Tuning an antibody Fv against IlvM

The target is bacterial acetolactate synthase II small subunit IlvM: MIHSLKLTVQQRPEVIERVLRVTRHRGFTVTQMQMRMNDDTSLSLDMEVDSERAIELLSNQLNKLIDVTQCMVLLPLNLQQQKVHA

The starting antibody Fv, numbered sequentially along each chain, is the first template: VH: EVQLVESGGGLVQPGGSLRLSCAASGFTLSSSYMHWVRQAPGKGLEWVASILAKYGVTSYADSVKGRFTISADTSKNTAYLQMNSLRAEDTAVYYCARLSLHNLDYWGQGTLVTVSS VL: DIQMTQSPSSLSASVGDRVTITCRASQSIDDYLAWYQQKPGKAPKLLIYSASSLQSGVPSRFSGSRSGTDFTLTISSLQPEDFATYYCQQTLGPSGTFGQGTKVEIK

Here is the predicted structure of the unmutated complex.
């Protein structure tokens, strides 16, 4: 699946590198990324990631990073692709 | 240099069929969510269908389920919208658009479909 | 499906005015909302994504905000080139529902 993530991060040394390392380590490929500085000097980071793994494996880990204040999963428009419940 | 070019619009009678094409250049179409969005004359925008061809995932608006089929040919980098059992209310300009970073960042020029007896 | 109620349907304003356009979602969509600008005979153009993030190349007079299920597009000082129709779109659910549009006419 391809997912979009919206992160708010503190502007600290190596914070972007740390986000990318966690993303790679969890088996997610970054396909697009955009960053801008907010008025309060925090950074807004938009990432598009591709993986067959559940997005929660990434978003839960990114939310645990001390410099990540928010990580939101932006669900794709086709989430109605239903699996039969056990 | 991302471009999307729709084609295949035209005049068709109610109950007829038409196939729209969306030829993509500047990116690999199968690796992006591709959307069809339509706009009736003088009206607003309405999402119609989506595809992520890499994973074989499709989705449809309730108004078109069972009548429209979205597909892609990865070798031609092209998405398609097969429209069957067409009705007068399907008359619209049909746009294809790419989803990137959760937003529709590139749109084609649109192709007009007119359903009239 | 998630319904987007956009208001007003049209407005007239003078150059330099502050213009506010509102969308209300029928249920929570978090920040999954985009704003588009469409000029006559043209395809829509993305202005705002994730409720409040400005798309690259869009003038800073455009801004977006959220309060619960209420979303606002603001043009802080209307310019002659801002004559257009504006649409919101929810991007949480698979339907990708658009608002009805707001036509902005310059006096």
């Amino acid at each position: 699946m391809i997912h979009s993530l919206k992160l708010t991060v503190q502007q600290r040394p190596e914070v972007i590198e740390r986000v990318l390392r966690v993303t790679r380590h969890r088996g997610f490929t970054v396909t697009q990324m955009q960053m801008r500085m907010n008025d309060d000097t925090s950074l807004s980071l938009d990432m598009e990631v591709d993986s067959e793994r559940a997005i929660e494996l990434l978003s839960n880990q990114l939310n645990k990073l001390i410099d990540v204040t928010q990580c939101m999963v932006l669900l794709p428009l086709n989430l109605q692709q239903q699996k039969v419940h056990a | 240099e991302v471009q999307l070019v729709e084609s295949g619009g035209g005049l068709v009678q109610p109950g007829g069929s038409l196939r729209l094409s969306c030829a993509a250049s500047g990116f690999t179409l199968s690796s992006s969510y591709m959307h069809w969005v339509r706009q009736a004359p003088g009206k607003g925008l309405e999402w119609v269908a989506s595809i992520l061809a890499k994973y074989g995932v499709t989705s449809y608006a309730d108004s078109v389920k069972g009548r429209f089929t979205i597909s892609a040919d990865t070798s031609k980098n092209t998405a398609y919208l097969q429209m069957n059992s067409l009705r007068a209310e399907d008359t619209a300009v049909y746009y294809c658009a790419r989803l990137s970073l959760h937003n529709l960042d590139y749109w084609g020029q649109g192709t007009l479909v007119t359903v009239s007896s | 499906d998630i319904q987007m109620t956009q208001s007003p349907s049209s407005l007239s304003a003078s150059v330099g005015d502050r213009v506010t356009i509102t969308c209300r979602a029928s249920q929570s969509i978090d920040d999954y909302l985009a704003w588009y600008q469409q000029k006559p005979g043209k395809a829509p153009k993305l202005l705002i994504y994730s409720a409040s993030s400005l798309q690259s190349g869009v003038p800073s007079r455009f801004s977006g905000s959220r309060s619960g299920t209420d979303f606002t597009l603001t043009i802080s000082s209307l310019q002659p080139e801002d004559f257009a129709t504006y649409y919101c779109q929810q991007t949480l659910g698979p339907s990708g529902t658009f608002g009805q549009g707001t036509k902005v006419e310059i006096k």

Every structure and binding effect described here is computed, not measured.

Problem 1. Are heavy L to P at position 101, heavy H to L at position 102 and light Y to N at position 32 likely to make the binder stickier?

Solution. No, likely less sticky. In the template, heavy L101 rests on target Q32, Q34 and D46, while heavy H102 and light Y32 share target L74. The variant has no reliable pose, so lost packing is only a possible cause.

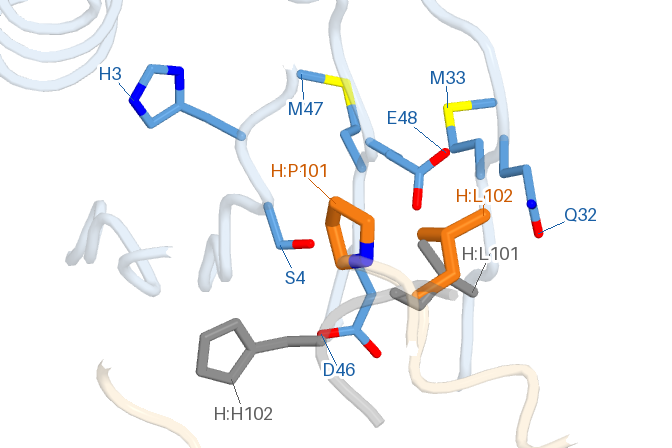
The swaps at heavy 101 and 102 are overlaid near target S4, Q32 and D46, with old side chains gray, new ones orange and target residues blue. Each close-up shows one of several predicted models, with close polar atoms joined by dashes; the text goes by what most predictions agree on, which may be fewer bonds.

Problem 2. Is predicted binding better with light L to I at position 92, G to D at position 93 and P to Y at position 94?

Solution. No, about the same, so the template stays. Light Y94 lies against target L75 and P76, whereas proline meets L77 and N78. Light 92 and 93 make at most glancing contact either way. The loop seems to trade comparable contacts.

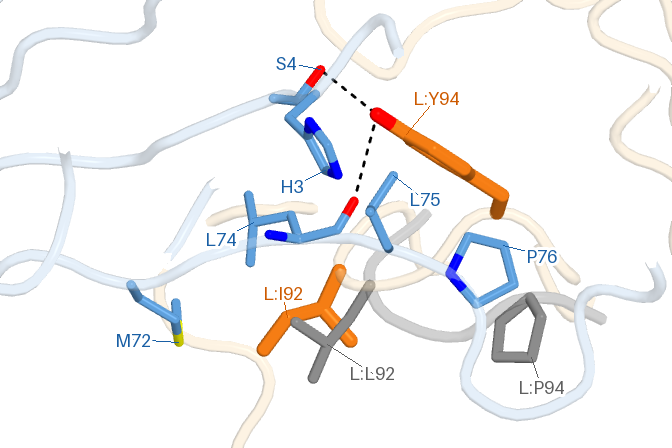
The swaps at light 92 and 94 appear beside target L74, L75 and P76.

Problem 3. Would heavy S to D at position 100 and light P to L at position 94 improve our hit?

Solution. No, a predicted setback. Heavy S100 hydrogen-bonds to target Q32, and light P94 touches target L77 and N78. The variant cannot be placed confidently; losing a hydroxyl donor or proline's rigidity may matter.

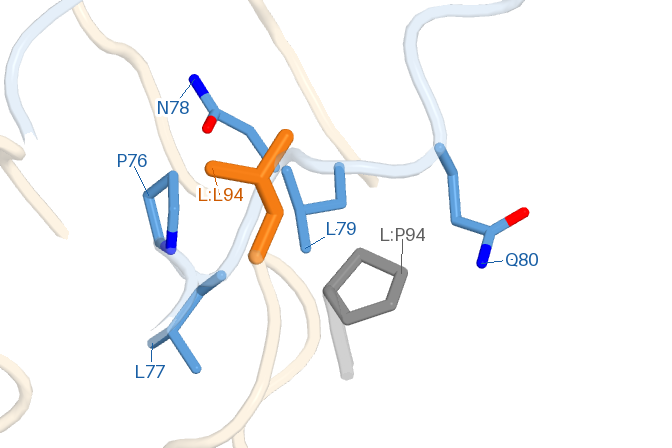
The swap at light 94 is overlaid near target L77 and N78.

Problem 4. Is combining heavy S to H at position 100, heavy L to N at position 101 and light Y to M at position 32 an upgrade?

Solution. No, a predicted downgrade. The original residues reach target Q32, Q34, D46 and L74. New contacts are uncertain, but polar asparagine may cover the target's strands less well than leucine.

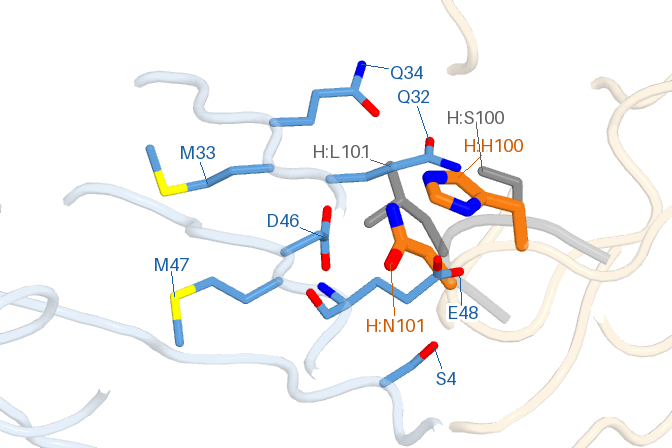
The swaps at heavy 100 and 101 are overlaid near target Q32, Q34 and D46.

Problem 5. Does a variant with heavy H to I at position 102 and light P to L at position 94 bind more tightly?

Solution. No, predicted binding is weaker. Heavy H102 sits against target S4 and L74, and light P94 against target L77 and N78. Branched chains may fit these spots less well than rings, though no dependable pose confirms it.

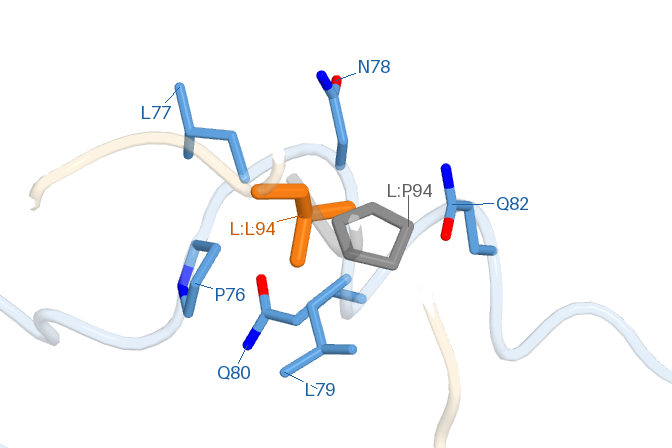
The swap at light 94 appears with target P76, L77 and N78.

Problem 6. Does the binder retain less affinity with heavy L to M at position 52, V to L at position 57 and S to Y at position 59?

Solution. Yes, it is predicted to retain less. Heavy L52 contacts target I2, heavy V57 target M1 and Q81, and heavy S59 target N78. Longer side chains could crowd this patch, but their placement is unresolved.

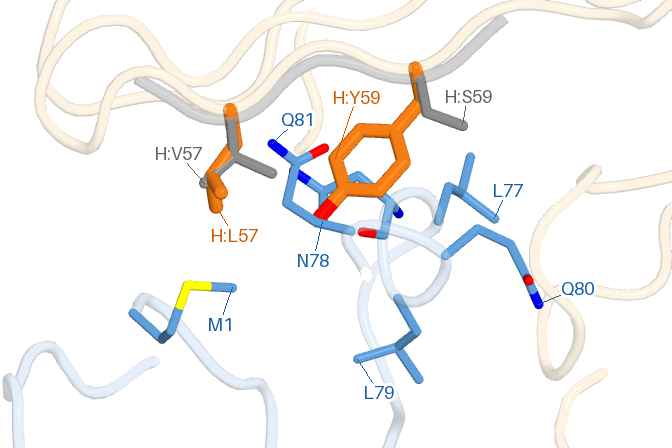
The swaps at heavy 57 and 59 are overlaid near target M1, N78 and Q81.

Problem 7. Are heavy Y to F at position 55, light Y to Q at position 49 and light S to P at position 50 likely to add stickiness?

Solution. No, the binder is likely less sticky. Heavy Y55 hydrogen-bonds to target D50 and the M1 backbone, while both light residues only graze the target. No clear pose emerges, leaving phenylalanine's missing hydroxyl as one suspect.

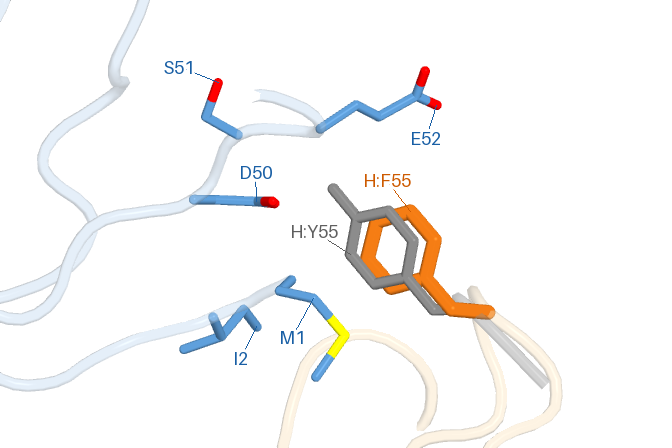
The swap at heavy 55 is overlaid near target M1 and D50.

Problem 8. Is predicted binding better with heavy Y to D at position 33, light Y to K at position 49 and light P to L at position 94?

Solution. No, worse. Heavy Y33 covers target I2 and P76, a nonpolar patch unlikely to welcome aspartate. The variant's pose is uncertain, and the light swaps near target R36 and L77 could also contribute.

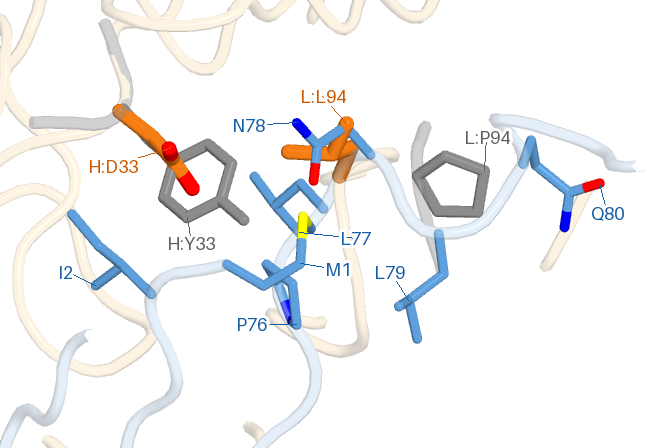
The swaps at heavy 33 and light 94 are overlaid near target I2, P76 and L77.

Problem 9. Would heavy Y to F at position 33 and light S to N at position 53 improve our hit?

Solution. No, a predicted setback. The swaps remove a hydroxyl beside target I2 and replace the serine that hydrogen-bonds to target R36. Both look conservative, yet together they leave no trustworthy pose.

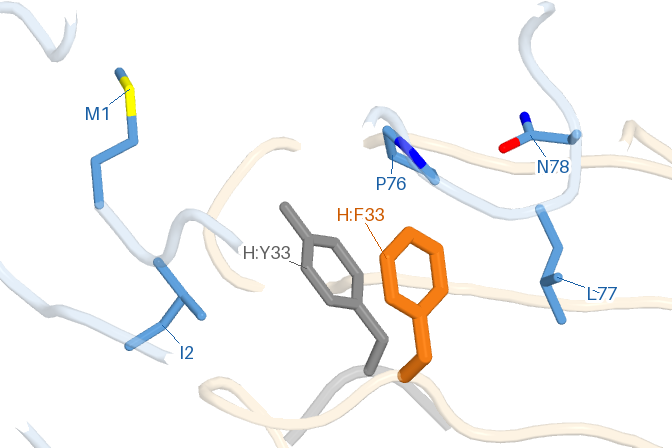
The swap at heavy 33 appears with target I2 and P76.

Problem 10. Is heavy R to M at position 98 with light S to A at position 50 an upgrade?

Solution. No, a predicted downgrade. Heavy R98 has no stable target contact, and light S50 only brushes target K6 and D46. The variant has no settled pose, and the contacts do not explain the loss.

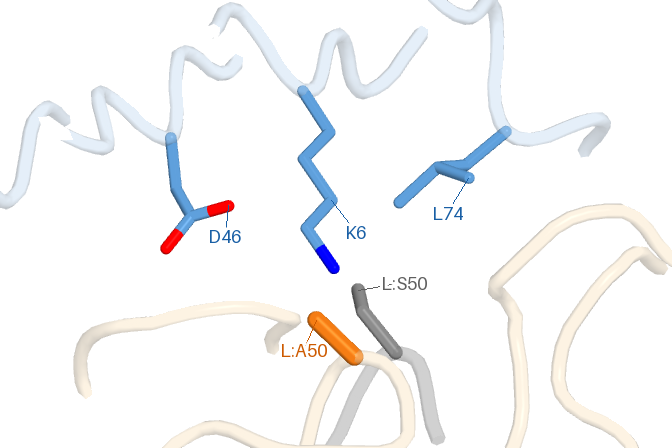
The swap at light 50 is overlaid near target K6 and D46.

Problem 11. Does a variant with heavy S to Y at position 32, heavy T to S at position 58 and light G to K at position 93 bind more tightly?

Solution. Yes, it is predicted to bind more tightly and becomes the template. All three positions start with little or no contact. Now heavy Y32 hydrogen-bonds to target Q32, heavy S58 hydrogen-bonds to target Q82 and pairs backbones with Q80, and light K93 leans on target L75. Heavy S59 loses target N78. Longer reach and added polar bonds plausibly help, but no swap earns sole credit.

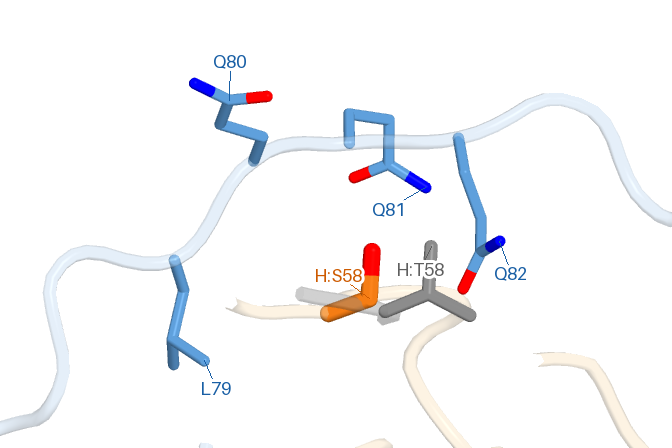
The swap at heavy 58 appears with target Q80, Q81 and Q82.

Problem 12. Does the binder retain less affinity with heavy Y to Q at position 33, heavy G to A at position 56 and light D to L at position 30?

Solution. Yes, it is predicted to retain far less. In this template, heavy Y33 hydrogen-bonds to the target I2 backbone and covers I2, L77 and L79. Heavy G56 bonds through its backbone to target Q81 and Q82, and light D30 forms a salt bridge with target K6. Losing the ring or the charge may hurt, though new contacts are unknown.

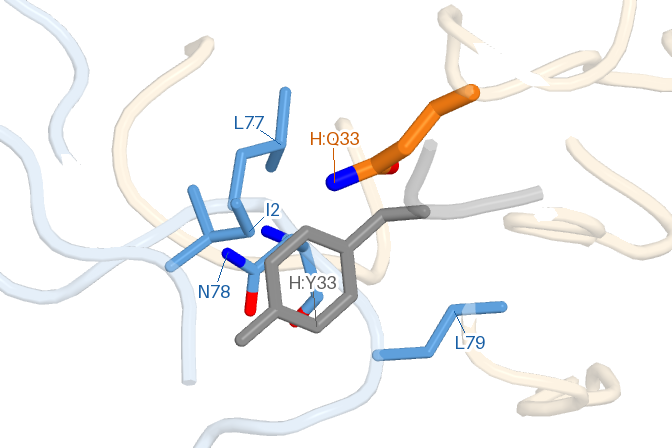
The swap at heavy 33 appears with target I2, L77 and L79.

Problem 13. Are heavy Y to L at position 55, heavy V to Q at position 57 and light L to W at position 92 likely to make the binder stickier?

Solution. No, likely far less sticky. Heavy Y55 and V57 both meet target M1, and light L92 meets target L75. No firm pose results, but leucine cannot copy tyrosine's hydrogen bond to target D50, and tryptophan may be too bulky.

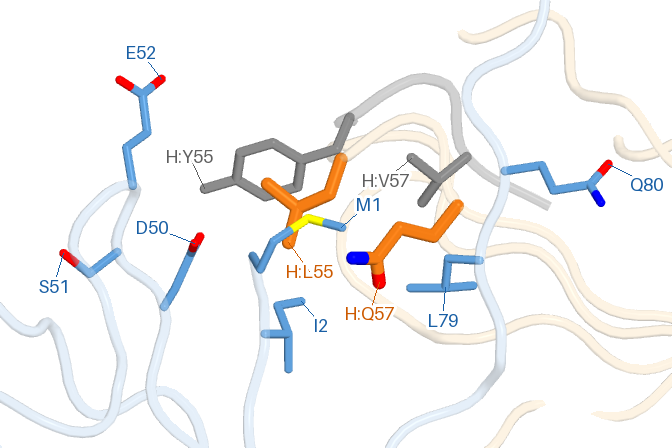
The swaps at heavy 55 and 57 are overlaid near target M1, D50 and L79.

Problem 14. Is predicted binding better with heavy S to Y at position 100 and light L to M at position 92?

Solution. No, far worse. Heavy S100 only skims target Q32 and E48, yet may lack room for a ring. Without a reliable pose, disturbed packing between light 92 and target L75 remains possible too.

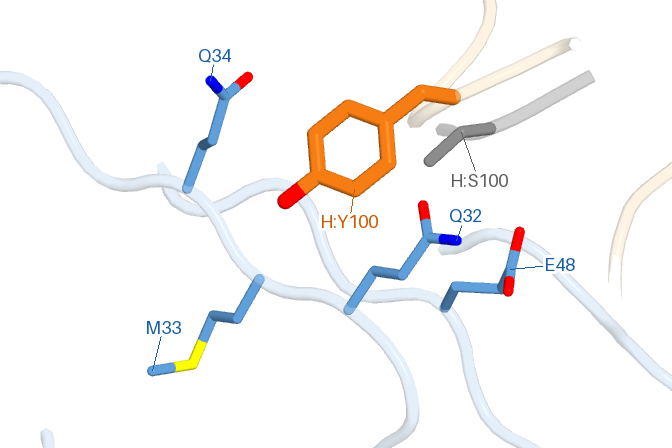
The swap at heavy 100 appears with target Q32 and E48.

Problem 15. Would heavy G to Y at position 56, heavy L to N at position 101 and light Y to T at position 49 improve our hit?

Solution. No, a large predicted setback. Heavy L101 spans target Q32, Q34 and D46 through E48, light Y49 adjoins target Q34, and heavy G56 bonds to target Q81 and Q82. The variant's placement is unclear; poorer coverage of the strands is one explanation.

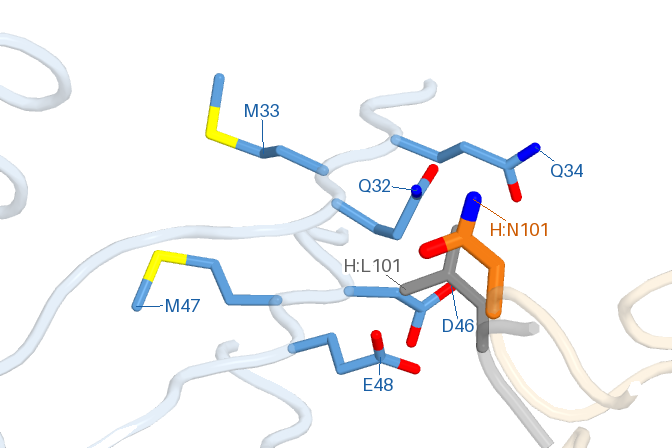
The swap at heavy 101 is overlaid near target Q34, D46 and E48.

Problem 16. Is combining heavy L to F at position 29, heavy G to M at position 56 and light Y to L at position 32 an upgrade?

Solution. Yes, a predicted upgrade, and the new template. Heavy 29 still lacks stable target contact. Heavy M56 keeps the backbone bonds to target Q81 and Q82, so glycine seems dispensable there. Light L32 keeps target L74 but gives up K6 and M72. Elsewhere, light Y49 gains a hydrogen bond to target Q34, and heavy Y55 loses one to target M1. These mixed changes do not clearly explain the gain.

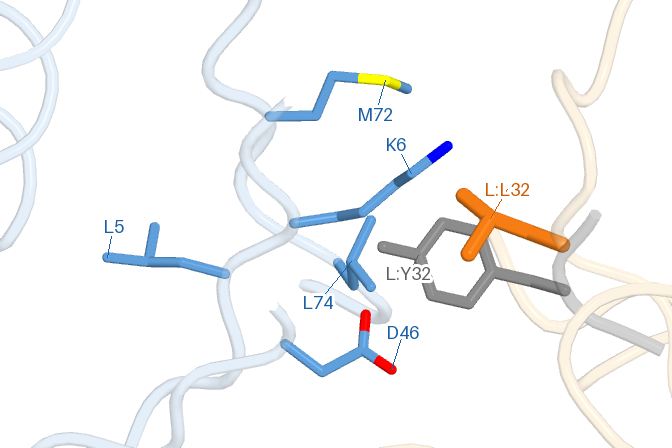
The swap at light 32 appears with target K6, M72 and L74.

Problem 17. Does a variant with heavy L to M at position 99 and light L to V at position 32 bind more tightly?

Solution. Yes, predicted binding is tighter, and both swaps stay. Heavy 99 loses its contact with target L75, while light V32 touches target K6 as well as L74. Light S50 and S53 gain hydrogen bonds to target K6 and R36, respectively, as light D30 and D31 lose salt bridges to them. Smaller valine may let the light chain settle differently.

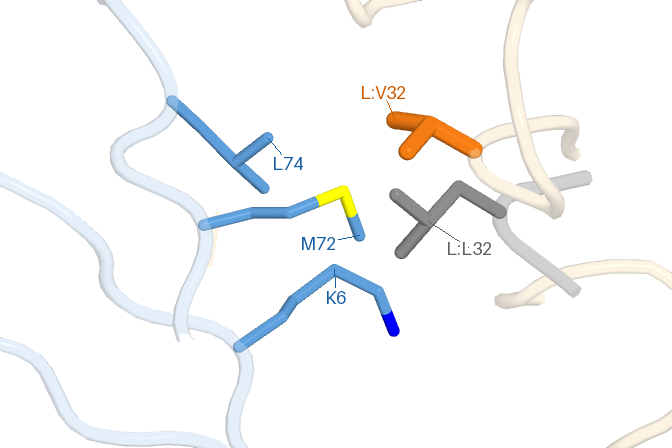
Light L to V at position 32 appears with target K6, M72 and L74.

The best design combines the swaps from trials 11, 16 and 17 and is predicted to be far better than the start, with a moderately confident interface: VH: EVQLVESGGGLVQPGGSLRLSCAASGFTFSSYYMHWVRQAPGKGLEWVASILAKYMVSSYADSVKGRFTISADTSKNTAYLQMNSLRAEDTAVYYCARMSLHNLDYWGQGTLVTVSS VL: DIQMTQSPSSLSASVGDRVTITCRASQSIDDVLAWYQQKPGKAPKLLIYSASSLQSGVPSRFSGSRSGTDFTLTISSLQPEDFATYYCQQTLKPSGTFGQGTKVEIK

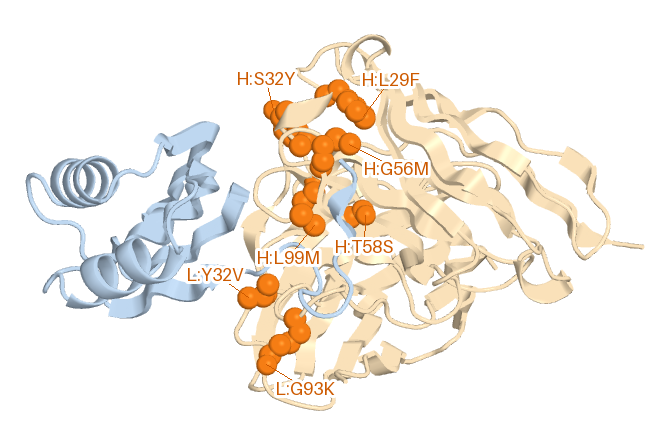
The final complex shows the target in pale blue, the binder in pale orange and side chains changed from the start as orange spheres.

The predictions favor tyrosines at heavy 33 and 55, offering both packing and hydrogen bonds around target M1, I2 and D50. Nonpolar heavy L52 and V57 support them, and heavy K54 pairs with target D50. Along the strands, they favor small, polar heavy S100 at target Q32, nonpolar heavy L101 beside it, and heavy H102 against target S4 and L74.

On the light chain, they favor a compact nonpolar residue at 32, serines at 50 and 53 for target K6 and R36, and acidic D31, which ends up paired with target K6. Light P94 covers target L77 and N78. Tyrosine there is tolerated in one combination, whereas every variant with leucine fares worse.

The predictions discourage replacing heavy Y33 or Y55, adding bulk or charge at heavy 100, and putting asparagine or proline at heavy 101. Because every trial combines swaps, each of these preferences remains an inference.